On the surface of shikimate kinase, one glutamate projects from a short helix beside an isoleucine and a phenylalanine, setting a negative charge against a hydrophobic patch. This site, on an enzyme from Alphaproteobacteria, was the target of a 64-residue helical minibinder. All structures were models, and every gain, loss or retention of binding was computed rather than measured.

The target sequence was: MTMVPKHIPKTIALVGLMGAGKSAVGRRLAARMGLPFIDADTAIEEAAGCTIEEIFARHGEPEFRDGERRVIQRLLESEPLHVLATGGGAFVNVQTRARLKQHAVTIWLRADLETLLERVAKRSNRPLLKQGDPRAVLEKLIADRYPIYAEADIVVDTAPGPVEETVDRVLAALTGFLDREETLTERTAAS

The binder began as: MVEFSKEQKAALKLMKKIIKANREIFKDKENKRLFREFFFYLYELAKTPEDKEIILEILLEISK

Predicted complex (target, then binder):
């Protein structure tokens, strides 16, 4: 069992594509660390009193992205430290990304194309798969978004297998990142 | 951004009908989240208001 860091100075934010396991990993990570878990999309829908789809339909995408930015900003600034799972588009938005980078340790859960395809197939039925071209869409998503997700503090690869293995890798990567940050802070303060 | 072909528009409209006929898939919260994110990306990708509206109709069907 991977050691939990002794001191958590910031909220831990998970970013990445749908199917990367942000909610599943995030809930388990939060439990291991003794922190609350918050799903940003749920918080947005609660604040709006309607679904995200209804926000888009009534107000449009720019209004949704502005509301998303405001809700995430509030979570980062006003809530106790937590593990935050973000929607796939949140980190792509420039202002939301700036706030996440400033107020959280950001962790990209990176899945390769074949892993994402397997997860889509597992959660679909044959008629839906036949009508879409999920491979082509995922290829374009990866090309468009992975350079942006690479701005996260930490990258952890996901793979098929028990979610607990991914959680262990996240904890190890987080511990290493926090140890390096603590070392730099101690050196700066001693100057 | 992409303008959808006539064939892609037809496939999306058929996909709405398939979703409507298979709503049990979306009772699972994780399935709903997966398909929501997929179609939100297609909405962002769509160039024309017509293409965006087709995607939005799918999203609203998923949310029911």
């Amino acid at each position: 069992m991977t050691m939990v860091p002794k001191h958590i100075p910031k909220t831990i934010a998970l970013v990445g594509l749908m199917g990367a396991g942000k909610s599943a990993v995030g809930r388990r990570l939060a439990a291991r660390m003794g922190l609350p878990f918050i799903d940003a999309d749920t918080a947005i829908e609660e604040a709006a009193g309607c679904t995200i789809e209804e926000i888009f339909a009534r107000h449009g995408e720019p209004e949704f992205r502005d509301g998303e930015r405001r809700v995430i900003q509030r979570l980062l600034e006003s809530e106790p430290l937590h593990v935050l799972a973000t929607g796939g588009g949140a980190f792509v938005n420039v202002q939301t990304r700036a706030r996440l980078k400033q107020h959280a340790v950001t962790i990209w859960l990176r899945a390769d194309l074949e892993t994402l395809l397997e997860r889509v197939a597992k959660r679909s039925n044959r008629p839906l798969l036949k009508q879409g071209d999920p491979r082509a869409v995922l290829e374009k998503l990866i090309a468009d978004r992975y350079p942006i997700y690479a701005e996260a503090d930490i990258v952890v690869d996901t793979a098929p297998g028990p979610v607990e293995e991914t959680v262990d890798r996240v904890l190890a990567a987080l511990t290493g990142f926090l140890d390096r940050e603590e070392t730099l802070t101690e050196r700066t303060a001693a100057s | 951004m992409v303008e959808f072909s006539k064939e892609q528009k037809a496939a999306l409209k058929l996909m709405k009908k398939i979703i409507k006929a298979n709503r049990e898939i979306f009772k699972d919260k994780e399935n709903k989240r997966l398909f929501r994110e997929f179609f939100f990306y297609l909405y962002e990708l769509a160039k024309t208001p017509e293409d965006k509206e087709i995607i939005l109709e799918i999203l609203l069907e998923i949310s029911k």

The binder's third helix lay across the site, from the target's Arg123 past Met18 to Val137 and Lys140. Its first helix touched the target's Leu128 and Gln131, and its fourth lay against the projecting glutamate, Glu53. Each variant below mutated the binder and was compared with the running best, initially this starting design.

Variant 1 changed glutamate 30 to alanine, and predicted affinity fell. Glu30, in the third helix, had only grazed the target's Ser23 and Arg123, which hardly explained the result. The mutant could not be placed confidently on the target, so its contacts remained uncertain, and it was discarded.

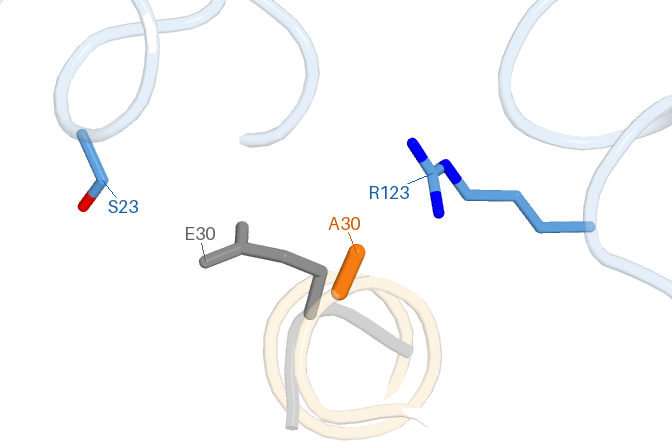
Glutamate 30 to alanine near Ser23 and Arg123, with the old side chain gray, the new one orange and target residues blue. Dashes in these pictures mark polar contacts in a single prediction; the description keeps to bonds found in a majority of the models.

Variant 2 combined glutamine 8 to arginine with isoleucine 18 to glutamate, both in the first helix. Predicted affinity rose. Gln8 had made no steady contact, whereas arginine brushed the target's Gly132, Asp133 and Val137. Glu18 kept the isoleucine's packing on the target's Leu128 but gave up Pro127, and contact with the target's Gln131 shifted from the binder's Leu14 to Ala11. A positive charge near Asp133 may have helped, although neither mutation was isolated. This became the running best.

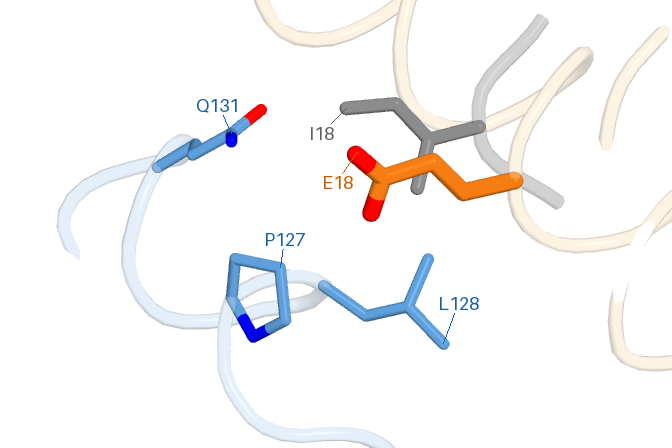
Isoleucine 18 to glutamate, with the target's Pro127, Leu128 and Gln131.

Variant 3 changed leucine 14 to asparagine, arginine 36 to methionine and tyrosine 41 to phenylalanine; predicted affinity dropped. In the third helix, Arg36 had formed salt bridges with the target's Asp41, Glu45 and Glu53. Methionine still packed on the target's Ile52 and Glu53 but had no charge to offer. Phe41 lacked the tyrosine's hydrogen bonds to the target's Asp144 and Lys140 backbone, and Asn14 lost a faint contact with Gln131. The missing salt bridges were a plausible cause, and the set was dropped.

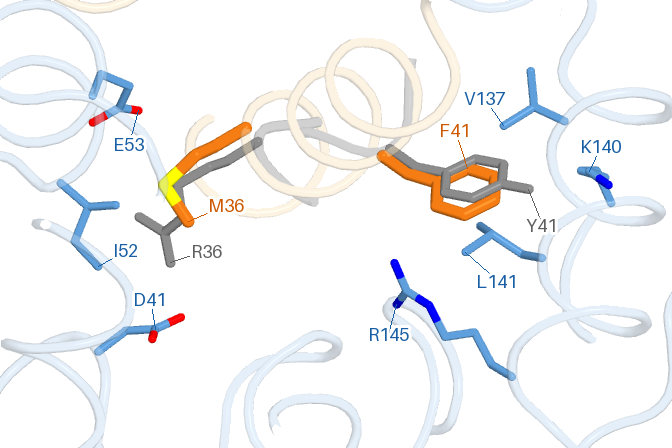
Tyrosine 41 to phenylalanine and arginine 36 to methionine, with target residues including Asp41, Glu53 and Lys140.

In variant 4, phenylalanine 38 to tryptophan, leucine 59 to glutamate and leucine 60 to valine together lowered predicted affinity. Phe38 had rested on the target's Met18, Leu129, Pro134 and Val137, and the larger ring also reached Val120 and Leu138. In the fourth helix, however, Glu59 lost the target's Phe56 and brought a like charge against Glu53, while the shorter Val60 left Glu54 and scarcely reached Ala57. Those costs may have outweighed any extra packing. None of the mutations was kept.

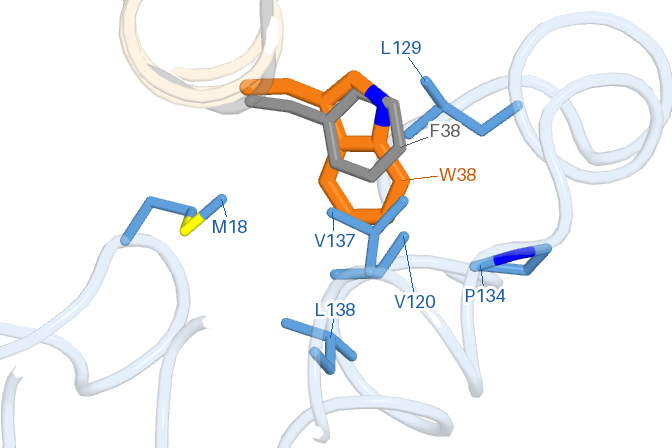
Phenylalanine 38 to tryptophan among the target's Met18, Val120, Leu129, Pro134, Val137 and Leu138.

Variant 5, methionine 15 to leucine, left predicted affinity about the same. This first-helix side chain traded the target's Leu129 and Gln131 for Leu128, apparently exchanging one modest packing arrangement for another. Methionine stayed.

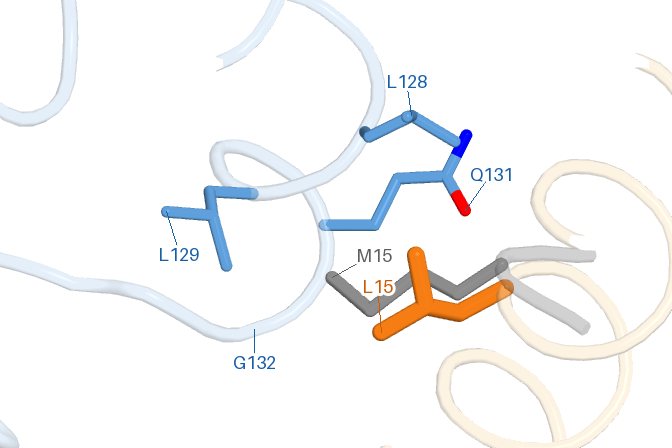
Methionine 15 to leucine beside the target's Leu128, Leu129 and Gln131.

Variant 6 introduced arginine 8 to serine, leucine 42 to arginine and leucine 45 to methionine. Predicted affinity held steady. Ser8 made no lasting contact, Arg42 replaced packing on the target's Val137 with a hydrogen bond to the Gly132 backbone, and Met45 lay on the target's Lys140 as leucine had. These positions were either tolerant or compensated for one another, and the running best stood.

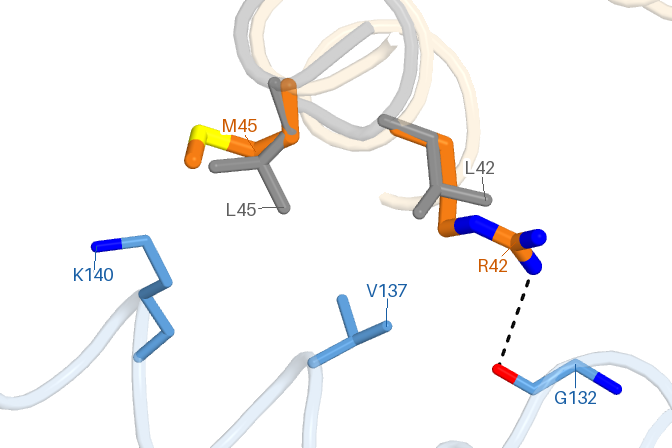
Leucine 42 to arginine and leucine 45 to methionine, with the target's Gly132, Val137 and Lys140.

With variant 7, leucine 56 to lysine, predicted affinity rose sharply. The fourth-helix leucine had packed on the target's Phe56 and Ala57, and lysine retained only Ala57. The binder's Leu14 and Ile19 regained the target's Gln131 and Leu128, respectively, but the local contacts did not explain so large a gain. Lysine formed no salt bridge, though its charge may have suited a target helix bearing Glu53 and Glu54. The variant became the running best.

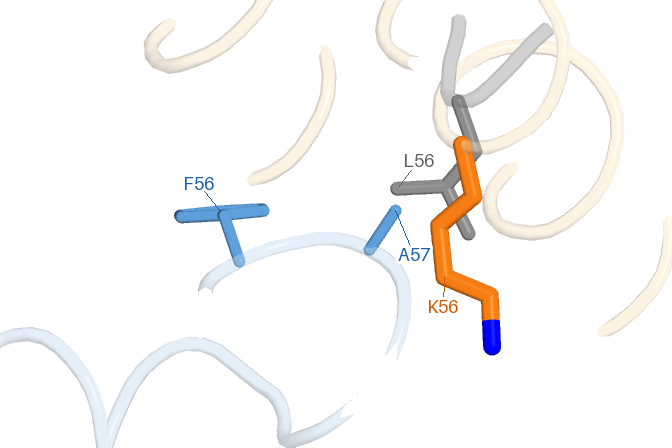
Leucine 56 to lysine next to the target's Phe56 and Ala57.

Variant 8 paired leucine 34 to serine with arginine 36 to tyrosine, and predicted affinity fell steeply. Leu34 had packed on the target's Met18 and Val120, whereas the small, polar serine barely reached Met18 and Gly19. Tyr36 hydrogen-bonded to the target's Asp41 but could not replace the arginine's salt bridges. The third helix had thus lost both hydrophobic packing and charge pairing, either of which could have mattered. Both mutations were rejected.

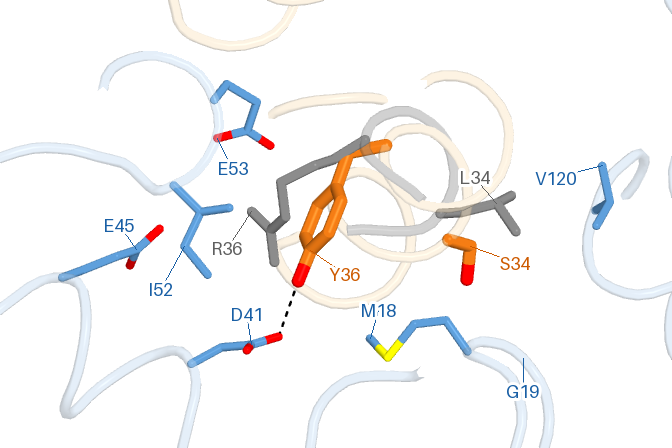
Arginine 36 to tyrosine and leucine 34 to serine, with target residues including Met18, Asp41, Glu53 and Val120.

Variant 9 changed lysine 32 to asparagine. Predicted affinity declined. Lysine had reached from the third helix to lie against the target's Glu53, which the shorter, neutral asparagine hardly touched. The binder's Arg36 also lost its salt bridge to that glutamate. Length and positive charge both seemed useful here, and lysine was retained.

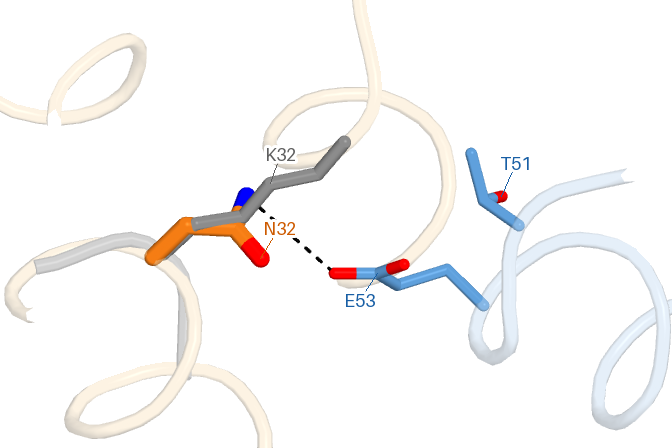
Lysine 32 to asparagine near the target's Thr51 and Glu53.

Variant 10, asparagine 31 to tryptophan, brought a large fall in predicted affinity. Asn31 had packed on the target's Arg123 and hydrogen-bonded to its backbone. Tryptophan did both and added Ser124, so these contacts did not account for the loss. The bulky ring may have disturbed the seating of the third helix, since the binder's Phe38 lost touch with the target's Gly132. Asparagine stayed.

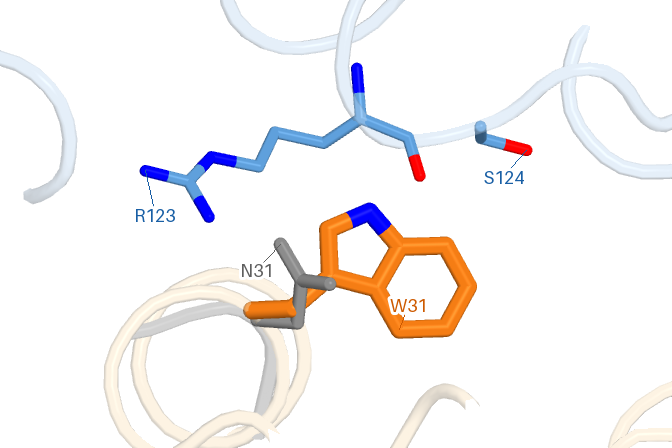
Asparagine 31 to tryptophan against the target's Arg123 and Ser124.

In variant 11, phenylalanine 38 to isoleucine, predicted affinity fell. In the running best the ring had packed on the target's Gly132, Pro134 and Val137; isoleucine met only Met18. Lost reach was not necessarily the cause, because isoleucine also branches close to the backbone and may have fitted this helical position poorly. The mutation was not kept.

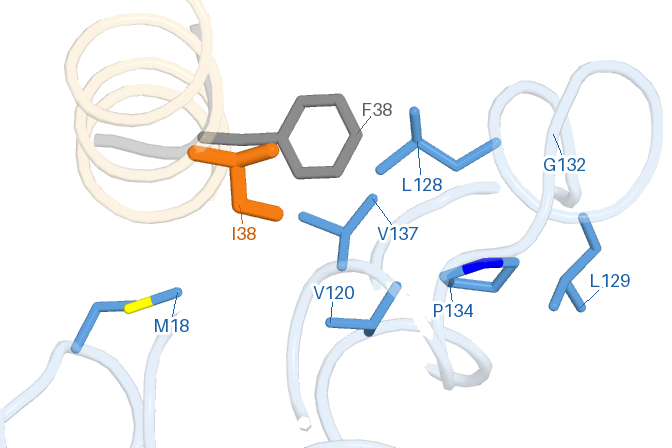
Phenylalanine 38 to isoleucine, with target residues including Met18, Gly132, Pro134 and Val137.

Variant 12 combined phenylalanine 38 to alanine with leucine 60 to proline, and predicted affinity dropped far below that of the running best. Ala38 made no steady contact with the hydrophobic surface, and Pro60 kept the target's Ala57 but lost Glu54. Proline cannot donate a backbone hydrogen bond and may also have distorted the fourth helix. The two effects could not be separated, and the pair was discarded.

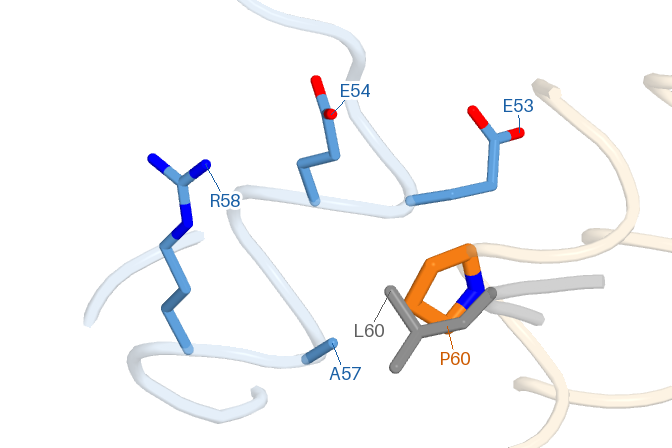
Leucine 60 to proline beside the target's Glu53, Glu54, Ala57 and Arg58.

Variant 13 changed tyrosine 41 to serine and leucine 59 to phenylalanine. Predicted affinity went down. Tyrosine had spanned the target's Val137, Lys140 and Leu141 and hydrogen-bonded to Asp144, while serine reached only Leu141. Phe59 preserved the leucine's contacts with the target's Glu53 and Phe56, making the missing ring at position 41 the likelier cause. Neither mutation was carried forward.

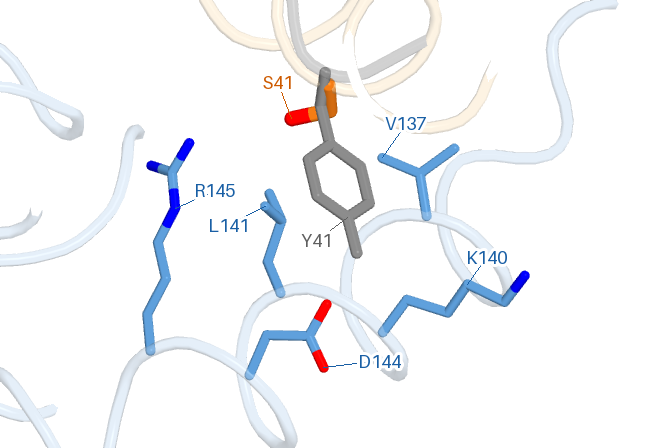
Tyrosine 41 to serine, with target residues including Val137, Lys140, Leu141 and Asp144.

Variant 14, arginine 36 to lysine with leucine 59 to valine, lowered predicted affinity greatly. Lysine kept the salt bridge to the target's Asp41 but not those to Glu45 and Glu53, suggesting that its single amino group could not span the acidic cluster as arginine's broad guanidinium group had. Val59 kept the leucine's partners, but the binder's Leu60 and Ile62 lost fourth-helix contacts, so valine may have shared the blame. The running best was unchanged.

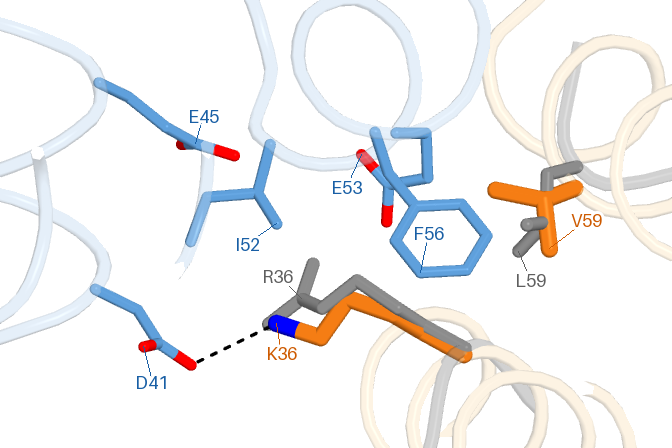
Arginine 36 to lysine and leucine 59 to valine, with the target's Asp41, Glu45, Ile52, Glu53 and Phe56.

Variant 15 made the mutations arginine 23 to proline, lysine 32 to arginine and leucine 34 to methionine, and predicted affinity rose. Where lysine had simply packed on the target's Glu53, Arg32 formed salt bridges to Glu45 and Glu53. Met34 kept the target's Val120 and exchanged Met18 for Arg123 and Ser124. Position 23, in the second helix, made no steady contact before or after. The added charge pairing offered a reasonable explanation, though no mutation was tested alone. All three entered the running best.

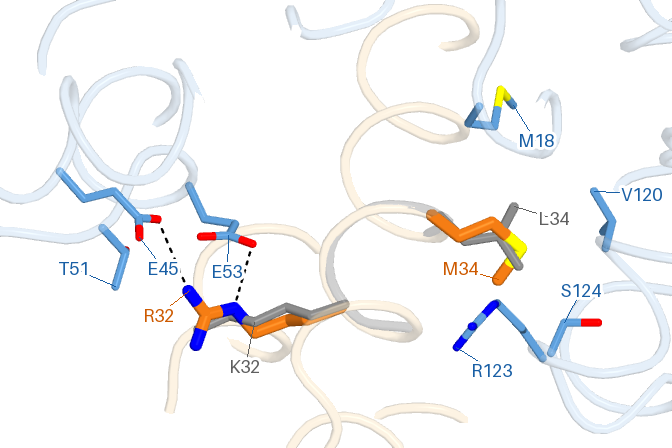
Leucine 34 to methionine and lysine 32 to arginine, with target residues including Glu45, Glu53, Val120 and Arg123.

Variant 16 changed tyrosine 41 to phenylalanine on its own. Predicted affinity was essentially unaltered. The hydrogen bonds to the target's Asp144 and Lys140 backbone disappeared, but the ring still packed on Val137, Lys140 and Leu141. The hydroxyl therefore seemed dispensable, which pointed to the other mutations as the source of the fall in variant 3. Tyrosine was retained.

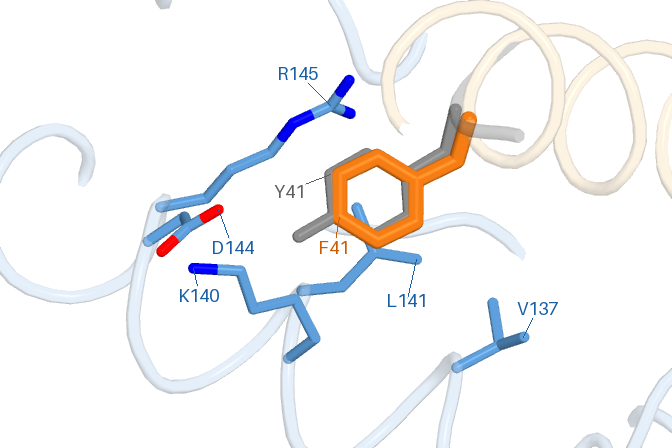
Tyrosine 41 to phenylalanine, with target residues including Val137, Lys140, Leu141 and Asp144.

Variant 17, serine 63 to glycine, made no appreciable difference to predicted affinity. Packing on the target's Thr51 and Glu53 dwindled to a graze, suggesting that this residue at the end of the fourth helix contributed little. Serine stayed.

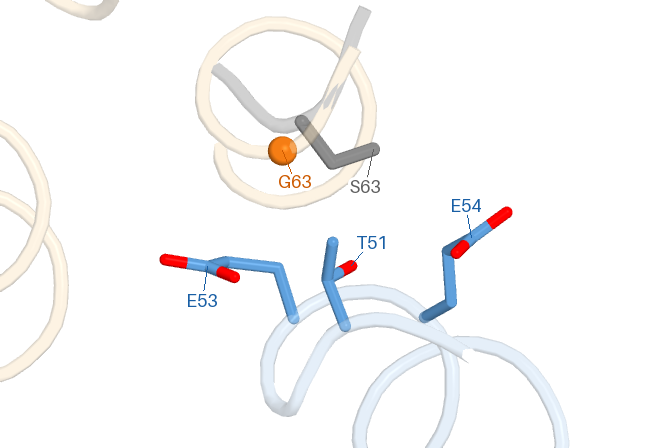
Serine 63 to glycine near the target's Thr51, Glu53 and Glu54.

Variant 18 changed phenylalanine 38 to leucine, and predicted affinity was preserved. Leucine kept the target's Met18 but lost Leu129, Gly132, Pro134 and Val137. Meanwhile the binder's Glu18 gained a hydrogen bond to the target's Asn125, and Met15 packed on Leu128, perhaps compensating. Isoleucine had also touched only Met18 yet fared worse, so side-chain shape or the different running best may have made the difference. Phenylalanine was kept.

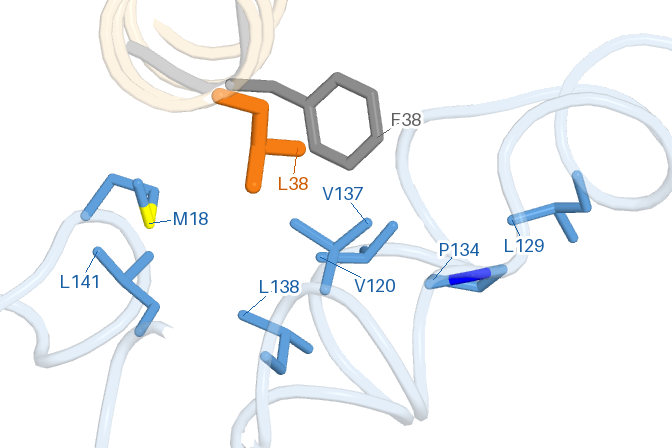
Phenylalanine 38 to leucine, with target residues including Met18, Leu129, Pro134 and Val137.

The best design overall was variant 15, with a confidently modelled interface and a predicted affinity far above that of the start. It carried Arg8, Glu18, Pro23, Arg32, Met34 and Lys56.

Its sequence was: MVEFSKERKAALKLMKKEIKANPEIFKDKENRRMFREFFFYLYELAKTPEDKEIIKEILLEISK

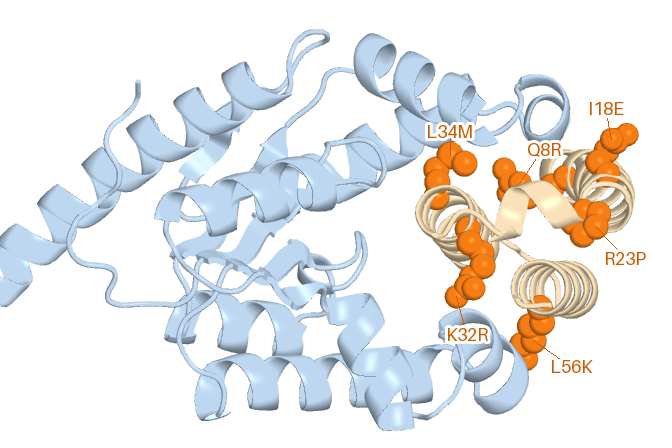
The final complex, with the target pale blue, the binder pale orange and side chains that differ from the start shown as orange spheres.

For this target, the predictions favored a third helix that met acid with arginine and hydrophobic surface with large nonpolar side chains. Arginines at binder positions 32 and 36 paired with the target's cluster of Asp41, Glu45 and Glu53, and lysine was preferred to leucine at 56. Position 34 suited methionine or leucine against the target's Val120, position 38 phenylalanine or leucine against Met18, and position 41 an aromatic ring, with or without a hydroxyl, against Val137, Lys140 and Leu141. Binder positions 15 and 63 tolerated the substitutions tried. The clearest mutations to avoid were tryptophan at 31, asparagine at 32, isoleucine at 38 and, with less structural certainty, alanine at 30. On the evidence of combined mutations only, the predictions also disfavored replacing Arg36, placing small residues at 34, 38 or 41, and giving up the leucines at 59 and 60.